# Side-chain changes in a minibinder against a bacterial RidA family protein

The target is a bacterial RidA family protein.

Target sequence: MTNRKPIFAEKAVKPAGQYSHAIVANGFVHVSGQGPHHPETGALPEDFAGEVRQTLRNLEIILKAAGTDLAHVVKVNSYLSDLGRFQEYNAIYAEFFPTEPPARTTIGCQLNNIQVEIDCVAVLPAA

Starting binder sequence: RKFKVYAKKKDGKYYFRVYNYKKKKLSKEYISYSSYEPILAKKDGKYYVFYYDKNDDQRYIDLKNF

Co-folded model of the target and the binder:
């Protein structure tokens, strides 16, 4: 018997491998890394700012399916293909976390034809 | 640079138009029912604008006929 609940959000980008969109356990929602692809068309935004926005919206889709939202995110892990865009990332990121921002880690790393990937942990709202 | 999105935010929504640089034409006005900005996107030479409908579902406009 396990107290881990997998979440597969209908409106999210289909998993590209053997993983869930999120796992709910002990009041926390652990969300898989999301890229900037549109869930239906697979199209990529034309610029970096669009990729950041779409990626954060893709996270929000999964969070809502799990019964929470961006305001309940407690940790964000950010993966940028170019750390030289860190300040541009910060400016767009602030649109989604305007108050009481979560803890965050940002690293530069190789990504497969995308400029940003993000995962996060949220809490479920109180009942 | 084939398209540009001109968007303005009003009352928690975005009102936007799409400009076609080659045709030098501006589209009709579209409404995105979200405080999040519409997104110009591309896949395999095809262009899209992502936006939100009244139900907060992300939709797209295919620009192939613009």
């Amino acid at each position: 018997m396990t107290n881990r609940k997998p979440i597969f959000a209908e409106k999210a980008v289909k998993p590209a491998g053997q993983y869930s969109h999120a796992i709910v356990a002990n009041g926390f929602v652990h969300v898989s890394g999301q890229g900037p692809h549109h869930p239906e068309t697979g199209a990529l935004p034309e610029d970096f700012a669009g990729e950041v926005r779409q990626t954060l919206r893709n996270l929000e889709i999964i969070l809502k399916a799990a019964g929470t939202d961006l305001a309940h995110v407690v940790k964000v892990n950010s993966y940028l293909s170019d750390l030289g865009r860190f300040q541009e990332y910060n400016a767009i990121y602030a649109e989604f976390f305007p108050t009481e921002p979560p803890a965050r880690t940002t690293i530069g790393c190789q990504l497969n034809n995308i400029q940003v990937e993000i995962d996060c942990v949220a809490v479920l709202p109180a009942a | 640079r084939k398209f540009k999105v001109y968007a303005k935010k009003k009352d928690g929504k975005y009102y936007f138009r799409v400009y076609n640089y080659k045709k030098k034409k501006l589209s009709k006005e579209y409404i995105s029912y979200s405080s999040y900005e519409p997104i110009l996107a591309k896949k395999d030479g095809k262009y899209y604008v992502f936006y939100y409908d009244k139900n907060d579902d992300q939709r797209y406009i295919d620009l192939k006929n613009f």

All structures and binding effects described here are predicted by computation, and none has been measured.

## Round 1: R1K

R1K ranks about level with the starting design, which remains the reference for comparison. Neither arginine nor lysine at the binder's N-terminus makes lasting contact with the target, and the positive charge is conserved.

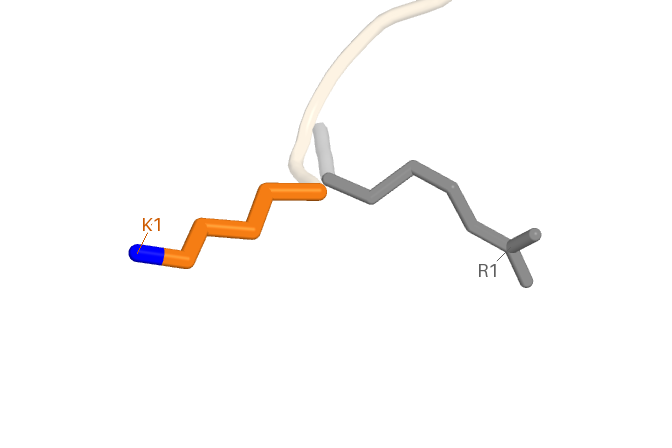
R1K, with the old side chain gray and the new one orange; target residues, blue in the close-ups, are too distant to appear here. These views use one predicted model apiece and draw its polar contacts as dashes; only those that persist from model to model count as bonds in the text.

## Round 2: K8Y

K8Y leaves the ranking essentially unchanged and is not kept. This position in the binder's first strand stays off the interface, whether charged or aromatic.

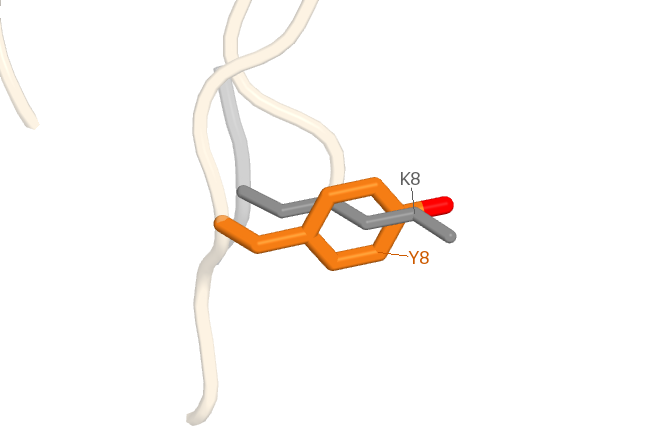
K8Y, with no target residue near enough to draw.

## Round 3: K43Y

The K43Y variant ranks lower and is dropped. Binder Lys43, in strand 5, hydrogen-bonds to the backbone of target Thr41 and lies against Gly42 and Ala43 in the same loop. With tyrosine, the binder cannot be placed reliably. A rigid ring may follow this loop less easily than a flexible lysine.

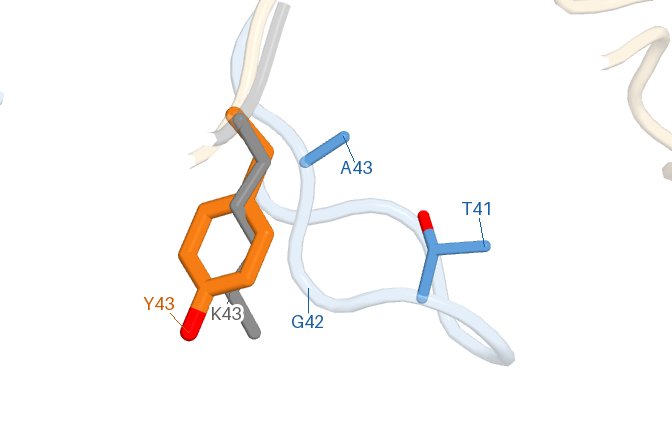
K43Y beside target Thr41, Gly42 and Ala43.

## Round 4: F50K

F50K is predicted to bind worse and is discarded. Binder Phe50, in strand 6, rests against target His38, Ala43 and Gln54, whereas the lysine variant has no dependable docked position. The change probably removes a broad nonpolar surface and puts a charge where water access is limited.

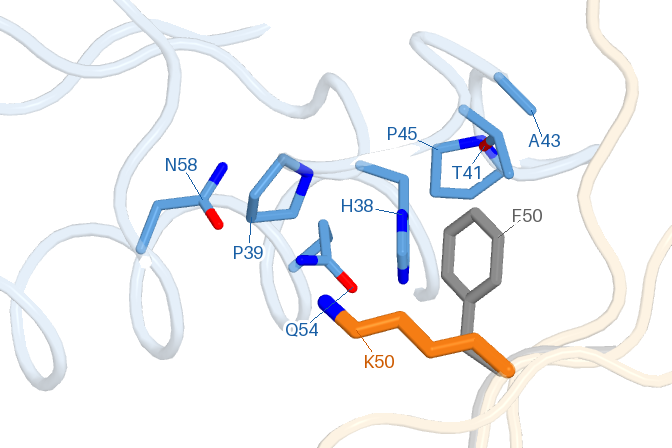
F50K overlaid on the reference pose, near target His38, Ala43, Pro45 and Gln54.

## Round 5: D57E

With D57E the ranking holds steady, and the aspartate stays. Either acid at this position in binder strand 7 forms a salt bridge with target Lys11. Binder Lys43 loses its hydrogen bond to target Thr41, and binder Phe50 and Gln58 lose contact with target Ala43 and His38, respectively, at no evident net cost.

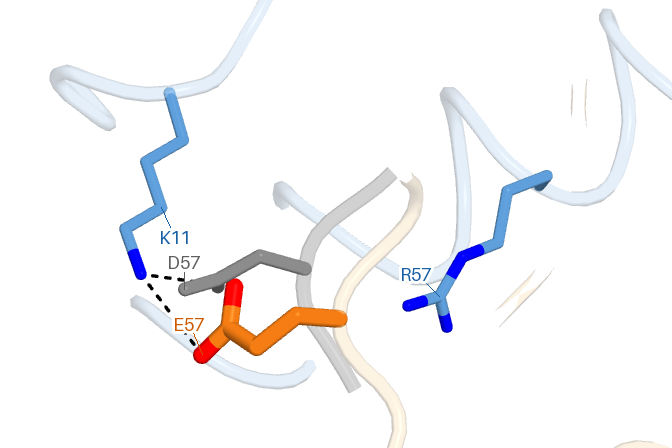
D57E with target Lys11 and Arg57.

## Round 6: L26Y

L26Y ranks neither higher nor lower and is set aside. Neither side chain engages the target from binder strand 3. Elsewhere, the salt bridge between binder Asp56 and target Arg57 disappears, suggesting that it is dispensable.

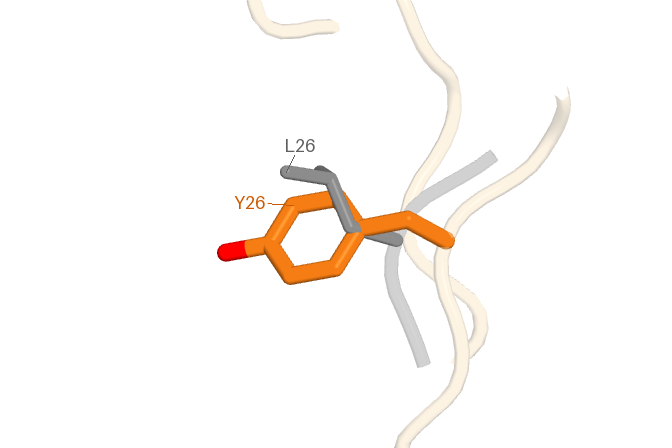
L26Y, with no target residue within drawing range.

## Round 7: A41H

A41H ranks lower, so alanine is retained. Binder Ala41, in strand 5, only grazes the target loop from Ala43 to Glu46. With histidine, the modelled complex becomes uncertain. Alanine's light contact may reflect a space too narrow for a ring.

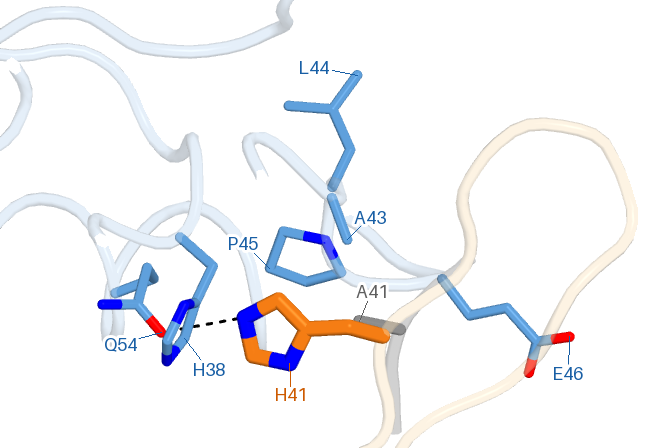
A41H near target His38, Ala43, Leu44, Pro45 and Glu46.

## Round 8: A41V

Predicted binding is also worse with A41V, which is not adopted. Valine is nonpolar and suits strands, yet it too leaves the binder without a reliable placement. Size is the likely problem, since even modest branching could push the strand away from the target loop.

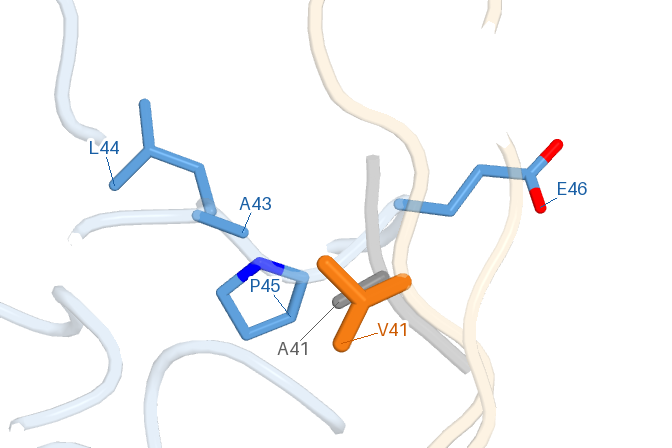
A41V facing target Ala43, Leu44, Pro45 and Glu46.

## Round 9: K42S

K42S ranks much higher and becomes the reference. Binder Lys42, in strand 5, lies against target Glu46, while serine hydrogen-bonds to it. Both keep a main-chain hydrogen bond with target Leu44.

Contacts also shift along a target helix. Binder Tyr36 now meets target Glu60, binder Glu37 gains a backbone hydrogen bond with target Arg57, and binder Ile39 moves from target Arg53 to Arg57. That arginine loses its hydrogen bond to binder Tyr52 and its salt bridge to binder Asp56. The shorter side chain may let the whole binder settle more favorably, so the gain need not come from serine's own hydrogen bond.

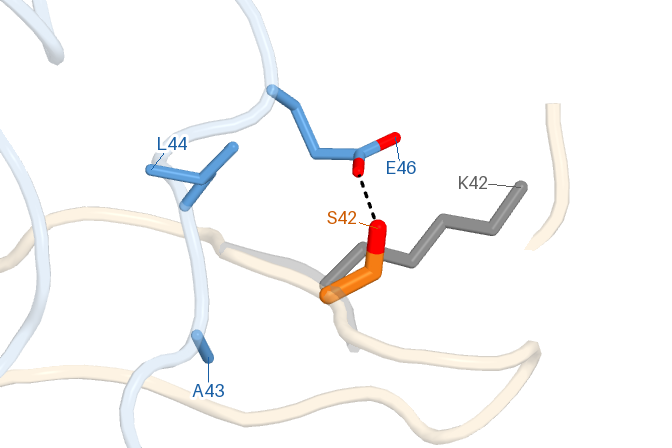
K42S beside target Ala43, Leu44 and Glu46.

## Round 10: Y51S

Added to K42S, Y51S is predicted to bind better and is carried into the new reference. Neither residue at this position in binder strand 6 holds a contact with the target, and elsewhere binder Ile39 loses touch with target Gln54. The contacts do not explain the gain, which may arise within the binder's own sheet.

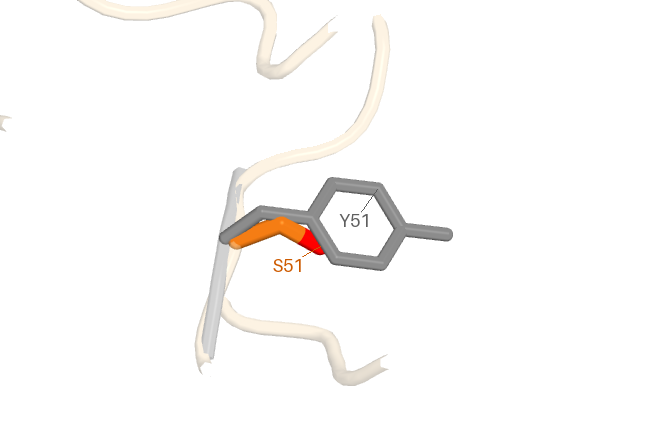
Y51S, with no target residue close enough to show.

## Round 11: F50Y

F50Y ranks far lower and is rejected. In the reference, binder Phe50 touches target His38, Ala43, Pro45 and Gln54. Tyrosine adds hydrogen bonds to target Thr41 and the Ala43 backbone but gives up packing against Ala43 and Pro45. Binder Tyr36 also parts from target Glu60, and binder Glu37 from target Arg57, although binder Ile39 and Asp56 gain helix contacts. Together with F50K, this suggests a site suited to a wholly nonpolar side chain.

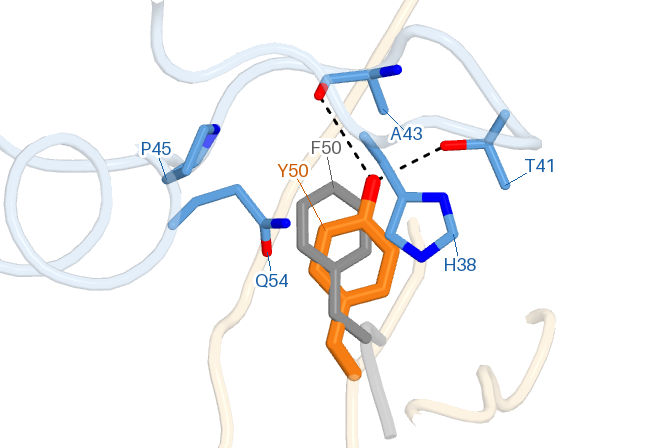
F50Y among target His38, Thr41, Ala43, Pro45 and Gln54.

## Round 12: Y60F

Predicted binding is much worse with Y60F, and tyrosine stays. Both rings lie against target Glu40 and Thr41 from binder strand 7, and the only contact lost is between binder Gln58 and target Pro39. The hydroxyl appears to matter, perhaps because these neighbors are polar, but the contacts do not account for so large a drop.

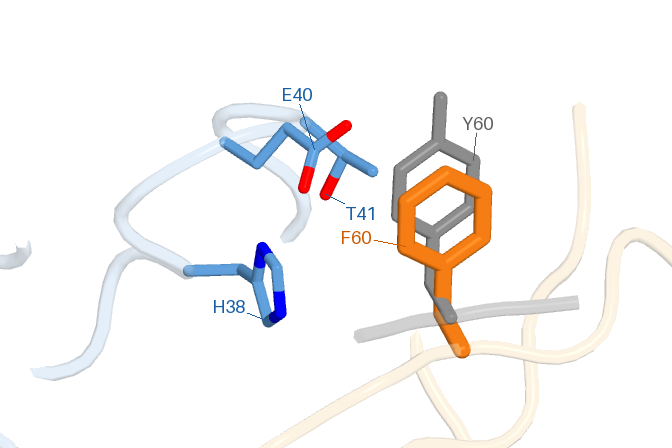
Y60F near target His38, Glu40 and Thr41.

## Round 13: A41E

A41E ranks far below the reference and is discarded. Where alanine brushes the target loop, glutamate leaves no trustworthy model of the complex. Crowding would explain all the substitutions at this binder position, and repulsion from target Glu46 may add to it here.

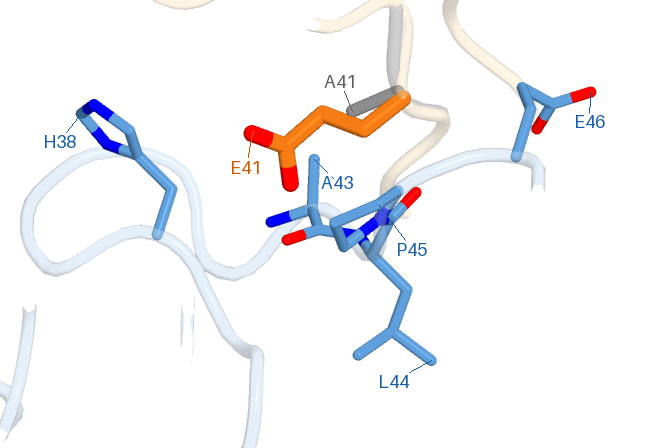
A41E overlaid on the reference pose, near target His38, Ala43, Pro45 and Glu46.

## Round 14: Q58S

The design ranks lower with Q58S, so glutamine is kept. Binder Gln58, in strand 7, hydrogen-bonds to target Gln54 and contacts target Pro39 and Ile61. Serine only skims this region and seems too short to span loop and helix. Binder Glu37 and Ile39 also lose their hold on target Arg57, while binder Asp56 regains its salt bridge there and Ile39 returns to target Gln54.

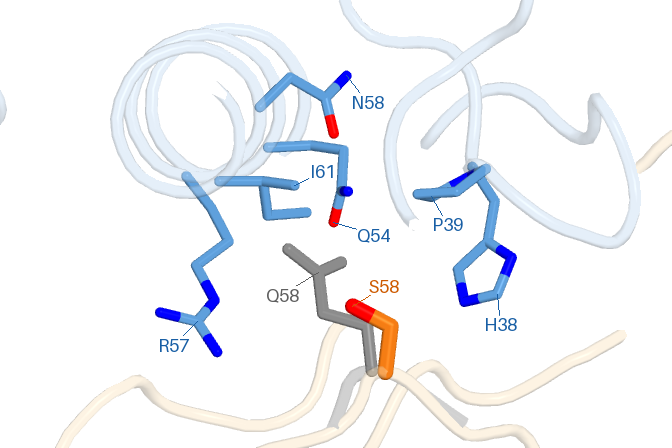
Q58S near target His38, Pro39, Gln54 and Ile61.

## Round 15: L40R

L40R is predicted to bind much worse and is dropped. Binder Leu40, in strand 5, pairs its main chain with that of target Glu46 and also rests against that residue. Arginine might seem a natural partner for the acid, yet its binding arrangement is unresolved. The long, charged side chain may disturb the backbone pairing.

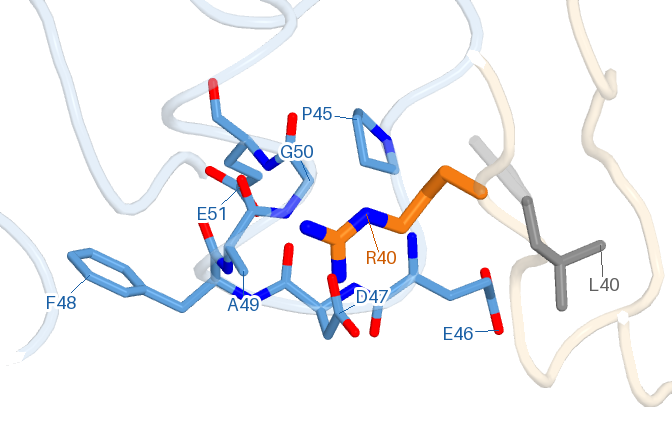
L40R overlaid on the reference pose, beside the target stretch from Pro45 to Glu51.

## Round 16: S42D

S42D ranks about the same as the reference, which keeps its serine. Aspartate preserves the main-chain bond to target Leu44 but replaces the hydrogen bond to target Glu46 with a nearby like charge. Tolerance of this suggests that shortness matters more at binder position 42 than that hydrogen bond does.

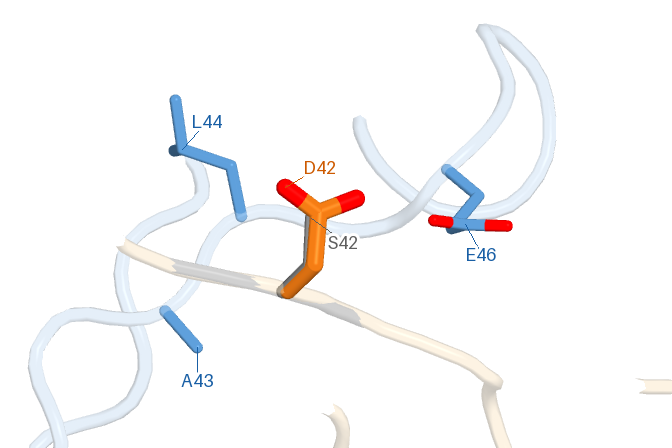
S42D beside target Ala43, Leu44 and Glu46.

## The final design

The best design, K42S+Y51S, ranks far higher than the start, and its interface is predicted with confidence.

Final binder sequence: RKFKVYAKKKDGKYYFRVYNYKKKKLSKEYISYSSYEPILASKDGKYYVFSYDKNDDQRYIDLKNF

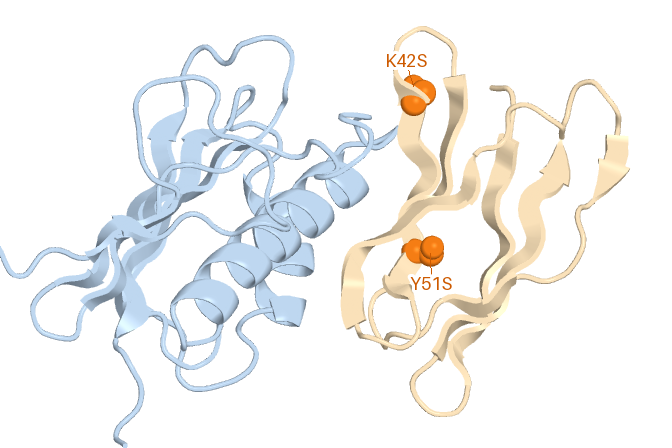
The final complex, with the target pale blue, the binder pale orange and the changed side chains as orange spheres.

## What the target asks of a binder

The predictions favor a binder strand lying close along the target loop, with positions 40 and 42 bonded through the main chain to target Glu46 and Leu44. Along this strand they favor leucine at 40, alanine at 41, a short polar residue at 42 and lysine at 43. In the adjoining strands, they favor a nonpolar ring at 50, glutamine at 58 to reach target Gln54, and tyrosine at 60 against target Glu40 and Thr41. Either acid at binder position 57 pairs with target Lys11, and serine is preferred to tyrosine at 51 for reasons that remain unclear. Binder Tyr36, Glu37 and Ile39 cover the target helix around Arg53 and Arg57, although their alternatives are untested.

The predictions argue against added bulk at binder position 41, arginine at 40, tyrosine at 43, a polar group at 50, shortening at 58 and loss of the hydroxyl at 60.